# Reading a nanobody interface on a fasciclin domain, edit by edit

A proline on an exposed loop, with a glutamate and a glycine right after it, is the landmark of this site. The target is a Beta-Ig-H3/fasciclin protein from Euryarchaeota, and the binder is a nanobody. Structures and outcomes alike are computed from modelled interfaces; nothing here was measured in an experiment.

Target: MKSILATLRESGSFDVFLDLVRTAGMEERLSTEGPYTLFVPDDDAFHEISRPELEAIRRNADRLGDTLNYHIVPGVHSMIDLLGIRTLRSLQGGDLAVEVAPEGVLVNDVAVVEADAWCTNGICHAVSALLLPPVARAVAVHG

Starting binder: DVQLVESGGGLVQPGGSLRLSCAASESISSIDVLAWYRQGPGEQRELVAVIFINLITHYADSVKGRFTISRDNAKNMVYLLMSNLRPEDTAVYYCNRLNKEPWGQGTQVTVSS

Folding the sequences together gives this model.
């Protein structure tokens, strides 16, 4: 059993996400912190976002950090756990909505395509698109 | 309401096998998710296995590799094949539409040497 970071590297299917993690300086979080549940878009999932939008996220350090943290939930939530949960609070602070549909489980209407990859510091679920945090929550509101 | 009636429980030795059955009062062919739960002595009811209408399954980690959920839409039946049973599998087992009323009476499984 390997860390979240090592598990994603070994797979070979998460190169785009790993590049974002490296660019954000978040590799240590995924290798030693937790336990976490990570909802991780595979490389195919990035076909759902335009290249200009993805580059805009990558260039803005605050937006990139918020976006990556939005994919991370404290604690271990297996697929079985997710079936009993309607809402999860991300590290970014925004909520993720969990729904049960005929085709499986959706997180913010994004499908979980592979589930229950156990890691030393948590669990990973592959998703079919990049999860985007609410814009209002990316800006701290005073008062 | 769809009524689900569990059967097939009993006393079994550690390492043994048992098949639980769940008979539905109505067609299950359009039911999106069917599940087995269990409740041990003094414990909360916990989800053990699910099967979706497209036949995708998921299992609690404690039973993965030992239990198999299946559905037979033609017979309106849901099954749980339990193998390599352990004392900690002792519980009342329930079939349900993913935590929806009504619950059946369940079927007792006791794993004891």
């Amino acid at each position: 059993m390997k860390s979240i970071l090592a598990t994603l590297r070994e797979s070979g299917s998460f190169d785009v996400f790993l590049d974002l993690v490296r660019t954000a300086g978040m590799e240590e979080r995924l290798s030693t912190e937790g336990p976490y549940t990570l909802f991780v878009p595979d490389d195919d999932a990035f076909h759902e976002i335009s290249r200009p939008e993805l580059e805009a996220i990558r260039r803005n350090a605050d937006r990139l950090g918020d976006t990556l943290n939005y994919h991370i939930v404290p604690g271990v939530h297996s697929m079985i756990d997710l079936l009993g949960i309607r809402t999860l609070r991300s590290l970014q602070g925004g909520d993720l909505a969990v729904e049960v549909a005929p085709e499986g489980v959706l997180v913010n209407d994004v499908a979980v395509v592979e589930a229950d990859a156990w890691c030393t510091n948590g669990i990973c679920h592959a998703v079919s698109a990049l999860l985007l945090p609410p814009v209002a929550r990316a800006v701290a509101v005073h008062g | 309401d769809v009524q689900l009636v569990e059967s097939g429980g009993g006393l079994v030795q550690p390492g043994g096998s048992l098949r639980l059955s769940c008979a539905a009062s109505e067609s299950i062919s359009s039911i999106d998710v069917l599940a087995w739960y269990r409740q041990g002595p003094g414990e909360q009811r916990e989800l053990v296995a699910v099967i979706f209408i497209n036949l995708i399954t998921h299992y609690a980690d404690s039973v993965k590799g030992r239990f198999t959920i299946s559905r037979d839409n033609a017979k309106n039946m849901v099954y749980l094949l339990m193998s390599n049973l352990r004392p900690e599998d002792t519980a009342v087992y329930y079939c349900n539409r993913l935590n929806k009323e009504p619950w059946g009476q369940g079927t007792q499984v006791t794993v004891s040497s």

Numbering is sequential along each chain. The landmark is target Pro102. In the starting model, the binder's Asp32 (CDR1) and Ile53 (CDR2) rest against it. Phe52 (CDR2) covers target Val100 and Gly104, and Leu98 (CDR3) also meets Val100. Val50 (CDR2) and Leu47 (framework) meet target Leu83 on a helix, where Leu47 also touches Ile80 and His58 (CDR2) covers Met79. Each step edits the best design so far, called the reference.

## 1. N54Y/H58S

Up, down, or flat: predicted binding after N54Y/H58S, two edits in CDR2?

Result: Down, by a large margin in the prediction. The reference stays as it is. Before the edits, Asn54 only grazes target Pro102 and Glu103, while His58 covers Met79. Afterwards the model finds no dependable placement for the binder, so there are no new contacts to read. One likely factor is size: serine is much smaller than histidine and offers Met79 little surface.

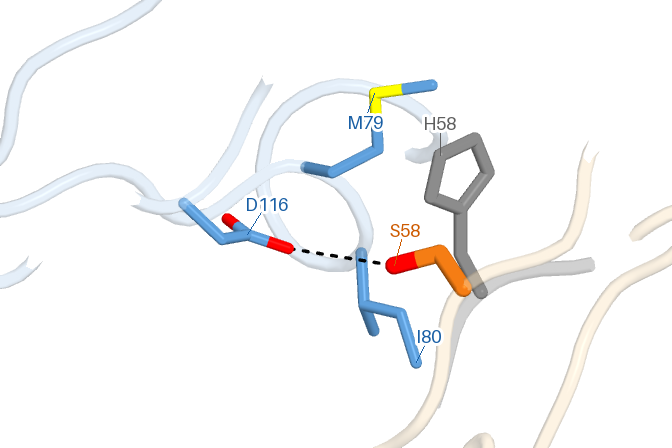
Close-up of H58S near target Met79, Ile80 and Asp116, with the old side chain gray, the new one orange and the target's residues blue. In every panel, a dashed line is a polar contact in that particular model; the text goes by what most predictions agree on, which may be fewer bonds.

## 2. V50S/I53T

True or false: V50S/I53T, also in CDR2, would boost the binder's predicted affinity for the target?

Result: False; predicted affinity goes down sharply, and the reference is kept. Val50 sits against target Leu83 and Ile53 against Pro102. With serine and threonine there instead, the binding pose is no longer reliable. Both edits put a more polar side chain where a greasy one met a nonpolar surface, which probably weakens the fit. The pair was tried together, so the blame can't be divided.

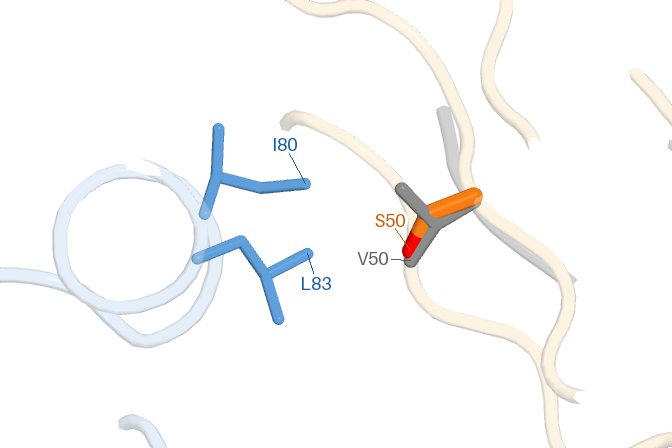
Close-up of V50S beside target Ile80 and Leu83.

## 3. F52H/N54L

Does the F52H/N54L variant represent an improvement in predicted binding to the target?

Result: No, a large predicted regression. The reference is unchanged. Phe52 lies over target Val100 and Gly104, and Asn54 still has only its light touch on Pro102 and Glu103. After the edits the model can't place the binder with confidence. Histidine is more polar than phenylalanine, so it may suit the neighborhood of Val100 less well. What N54L contributes is unclear.

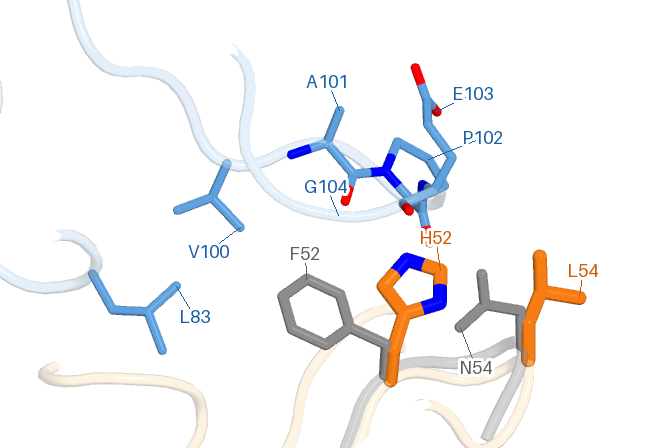
Close-up of F52H and N54L, laid onto the earlier design's pose, near target Val100, Pro102, Glu103 and Gly104.

## 4. N54S/H58Y

Up, down, or flat: predicted binding after N54S/H58Y?

Result: Up, a plain predicted gain. Both edits are carried forward into the new reference. Ser54 now makes a hydrogen bond to the backbone of target Pro102 and sits against Glu103, where Asn54 had only brushed the loop. Tyr58 covers Met79, as His58 did. Tyrosine's larger aromatic side chain may cover that methionine better, but the two edits arrived together and share the credit.

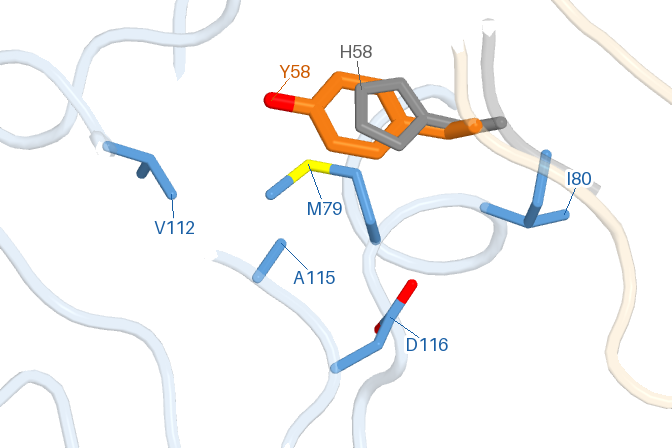
Close-up of H58Y near target Met79, Ile80 and Asp116.

## 5. S54F/Y59K

True or false: S54F/Y59K would boost the binder's predicted affinity for the target?

Result: False; predicted affinity falls a long way, and Ser54 and Tyr59 stay. In the reference, Ser54 holds its hydrogen bond to Pro102, while Tyr59, also in CDR2, only skims target Ile80. The edited design has no trustworthy pose. Phenylalanine's side chain can't form a hydrogen bond like serine's, a probable cost at position 54. The part played by lysine at 59 can't be separated out.

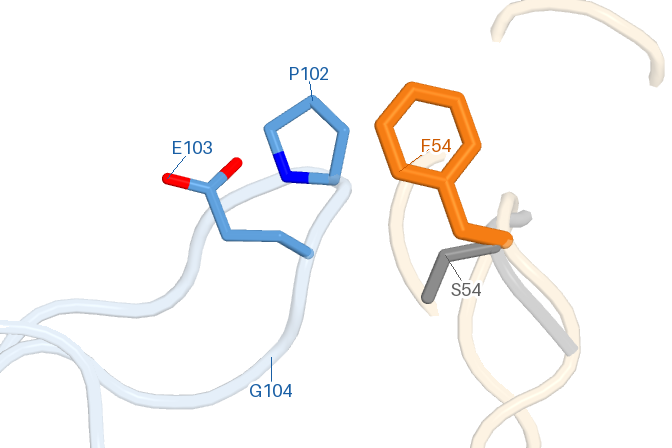
Close-up of S54F at the target loop of Pro102, Glu103 and Gly104.

## 6. S54G/Y58H

Does the S54G/Y58H variant represent an improvement in predicted binding to the target?

Result: No, a large predicted regression, so the reference holds. This time the pose can be read. Gly54 just grazes Pro102, and both the hydrogen bond and the contact with Glu103 are gone. His58 still covers Met79 and adds Ile80. Glycine has no side chain to offer the loop, which likely accounts for part of the loss. More contacts at 58 don't make up for it.

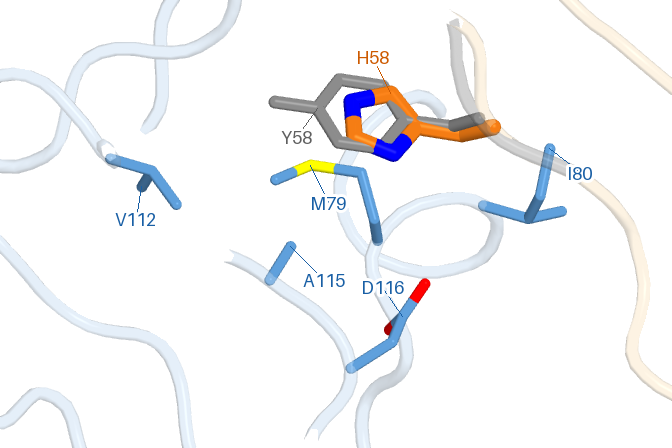
Close-up of Y58H near target Met79, Ile80 and Asp116.

## 7. S54L/L98M

Up, down, or flat: predicted binding after S54L/L98M, one edit in CDR2 and one in CDR3?

Result: Down, and far down in the prediction. Neither edit is kept. The reference has Ser54 bonded to the Pro102 backbone and Leu98 against target Val100; the variant gives no firm pose to compare. Leucine, like phenylalanine before it, can't replace serine's hydrogen bond, which may be part of the trouble. Methionine at 98 is also nonpolar, so its effect remains open.

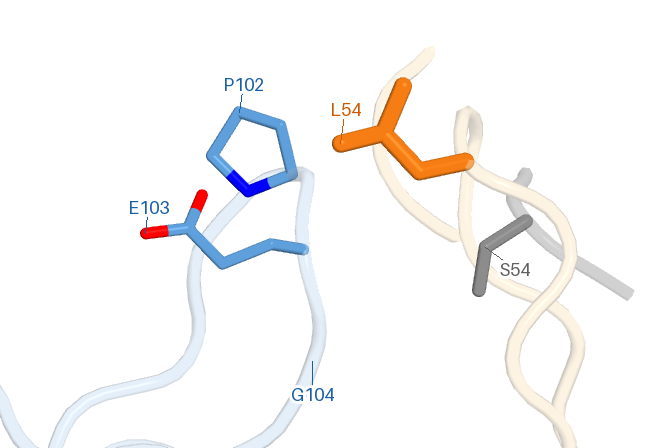
Close-up of S54L at target Pro102, Glu103 and Gly104.

## 8. V33S/Y58M

True or false: V33S/Y58M would boost the binder's predicted affinity for the target?

Result: False; predicted affinity drops heavily, and the reference stands. Val33, in CDR1, makes only slight contact with target Val100, whereas Tyr58 covers Met79. Once edited, the complex has no settled arrangement in the model. Methionine is nonpolar but lacks tyrosine's aromatic ring, which may matter at 58. Serine at 33 could also contribute, and nothing here isolates it.

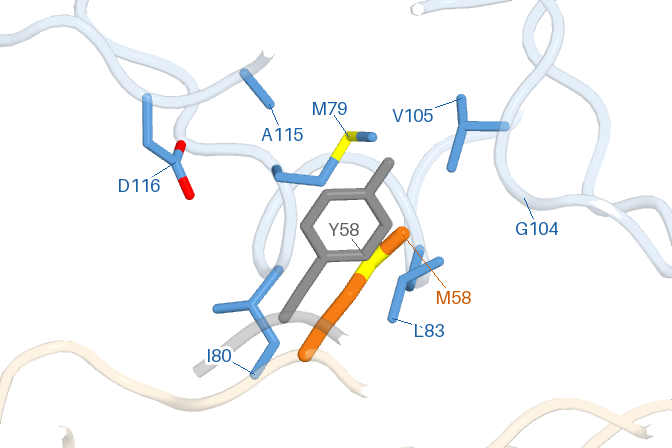
Close-up of Y58M near target Met79, Ile80, Leu83 and Val105.

## 9. D32E/S54D

Does the D32E/S54D variant represent an improvement in predicted binding to the target?

Result: No, a large predicted regression; the reference carries on unchanged. Asp32 rests against Pro102 from CDR1, and Ser54 reaches the same loop from CDR2. The variant leaves the model without a convincing pose. Aspartate at 54 would bring a negative charge close to target Glu103, also negative, and that repulsion is a reasonable suspect. D32E keeps its charge but lengthens the side chain, with an unknown effect.

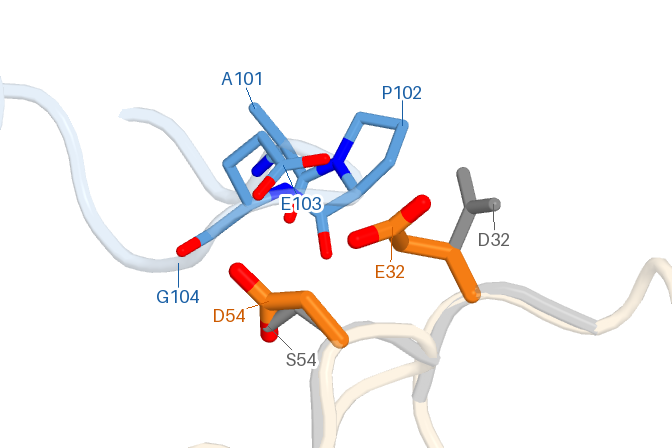
Close-up of S54D and D32E, laid onto the earlier design's pose, near target Pro102, Glu103 and Gly104.

## 10. Y58S/Y59R

Up, down, or flat: predicted binding after Y58S/Y59R?

Result: Down, again by a wide predicted margin, so both tyrosines remain. Tyr58 covers Met79 and Tyr59 lightly touches Ile80. With the edits, no pose is dependable enough to show what replaces them. Serine is far smaller than tyrosine and probably leaves Met79 poorly covered. Arginine at 59 adds a positive charge whose effect can't be told apart.

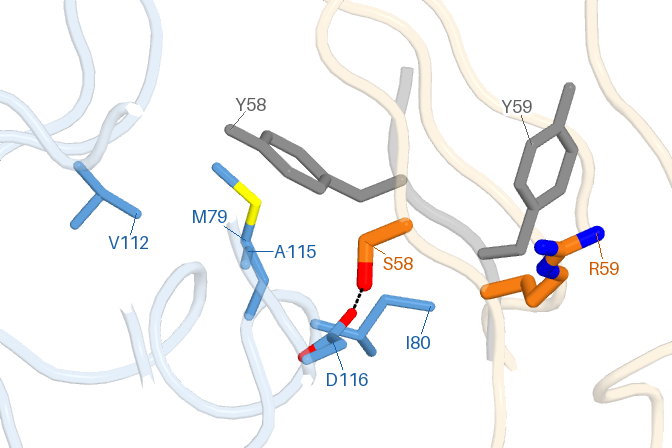
Close-up of Y58S and Y59R near target Met79, Ile80 and Asp116.

## 11. Y58F/Y59W

True or false: Y58F/Y59W would boost the binder's predicted affinity for the target?

Result: False; predicted affinity goes down by a large amount, and the reference is retained. Yet the contacts look healthy. Phe58 covers Met79 and gains Ile80, and Trp59 skims Ile80 just as Tyr59 did. These contacts don't explain the loss. Aromatic character is kept at both positions, so aromaticity alone is evidently not enough.

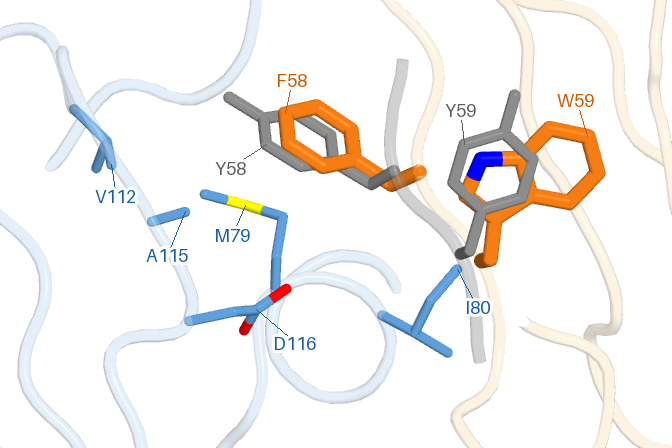
Close-up of Y58F and Y59W near target Met79 and Ile80.

## 12. N99Y/K100E

Does the N99Y/K100E variant, with both edits in CDR3, represent an improvement in predicted binding to the target?

Result: Yes, a plain predicted improvement, and both edits join the reference. Neither Asn99 nor Lys100 had a steady contact with the target. Tyr99 now lies against Leu83 and Gly84, while Glu100 still touches nothing consistently. Elsewhere, the binder's framework Asp61 gains a hydrogen bond to target Trp118. Tyrosine's broad aromatic side chain likely helps by covering Leu83, though K100E was never tested apart from it.

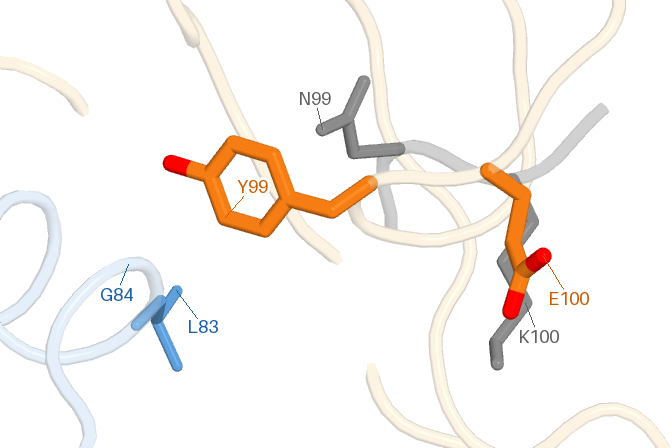
Close-up of N99Y and K100E near target Leu83 and Gly84.

## 13. Y58L/Y99F

Up, down, or flat: predicted binding after Y58L/Y99F?

Result: Down, by a large predicted margin; Tyr58 and Tyr99 both stay. Leu58 keeps Met79 and adds Leu83, and Phe99 holds the same Leu83 and Gly84 contacts as Tyr99. On contacts alone this would look like an even trade, so they don't account for the drop. Both edits do remove a tyrosine hydroxyl, but whether that is the cause remains unsettled.

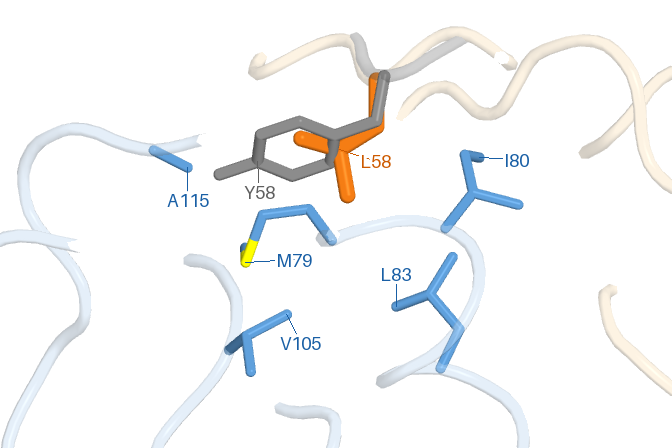
Close-up of Y58L near target Met79, Ile80, Leu83 and Val105.

## 14. S54N/Y58F

True or false: S54N/Y58F would boost the binder's predicted affinity for the target?

Result: False; predicted affinity goes down, plainly but less steeply than in most losing steps. The reference is kept. Asn54 stays against Glu103, but its hydrogen bond goes to the backbone of Glu103 instead of Pro102. Phe58 covers Met79 as before. The shifted hydrogen bond may matter, but with two edits made at once the cause is uncertain.

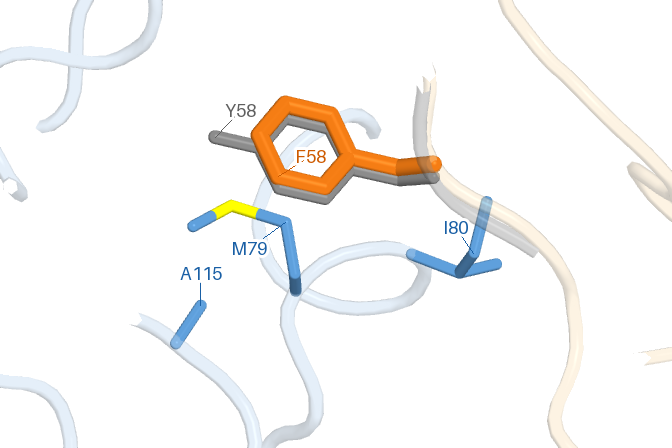
Close-up of Y58F near target Met79, Ile80 and Ala115.

## 15. F52V/Y59F

Does the F52V/Y59F variant represent an improvement in predicted binding to the target?

Result: No, a large predicted regression, and the reference survives. Val52 touches Pro102 and gives up Val100 and Gly104, while Phe59 skims Ile80 as Tyr59 did. Around them, Asp32 loses Pro102, Ser54 loses its packing on Glu103 and Leu98 loses Val100. Tyr58 gains contacts with Leu83 and Val105, including a hydrogen bond to the Val105 backbone, without rescuing the design. Valine is smaller than phenylalanine and probably fills this spot poorly.

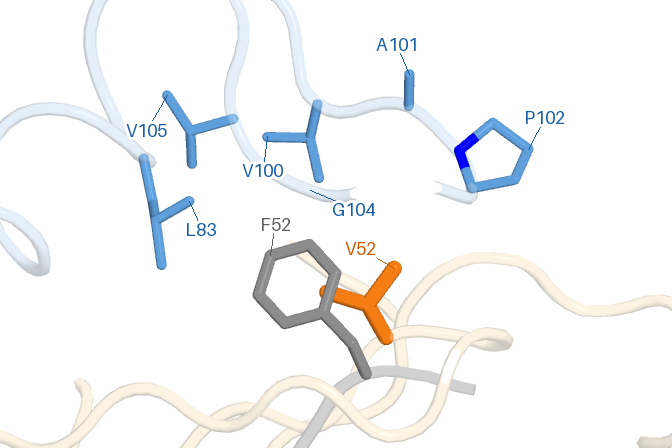
Close-up of F52V near target Val100, Pro102, Gly104 and Val105.

## The final design

The best design is the one from step 12, which carries N54S, H58Y, N99Y and K100E. It is predicted to bind far better than the start, with a confidently modelled interface. That model also shows the binder's Lys64 in a salt bridge with target Asp116.

Final binder: DVQLVESGGGLVQPGGSLRLSCAASESISSIDVLAWYRQGPGEQRELVAVIFISLITYYADSVKGRFTISRDNAKNMVYLLMSNLRPEDTAVYYCNRLYEEPWGQGTQVTVSS

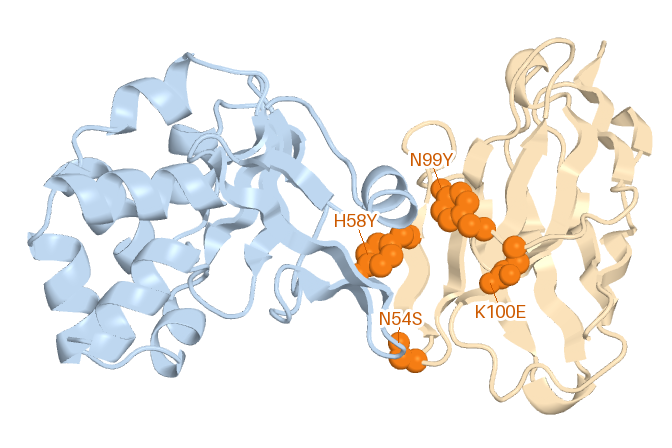
The whole final complex, with the target pale blue, the binder pale orange and the side chains that differ from the start as orange spheres.

## What this target wants from a binder

The predictions favor a nonpolar core with selective polar contacts around it. Phe52 serves Val100 and Gly104, and both histidine and valine there came with large losses. Val50 and Ile53 appear to want to stay nonpolar against Leu83 and Pro102, though their polar replacements were tested only as a pair.

At the Pro102 loop, position 54 favors a small side chain that can hydrogen-bond, and serine is the best found. Glycine, bulky nonpolar residues and aspartate all came with large losses, and asparagine with a milder one, always alongside another edit.

Over Met79, position 58 favors tyrosine. Serine, methionine, leucine, histidine and phenylalanine all accompanied losses, even where contacts held or grew. In CDR3, tyrosine at 99 is favored against Leu83 and Gly84, with the share due to Glu100 unknown. Position 59 is best left as tyrosine, since every design that changed it fared far worse, though never on its own.

What to avoid, then, is polar replacements in the nonpolar core, added negative charge beside Glu103, and trust in contact lists alone: several variants kept their contacts and were still predicted to bind worse.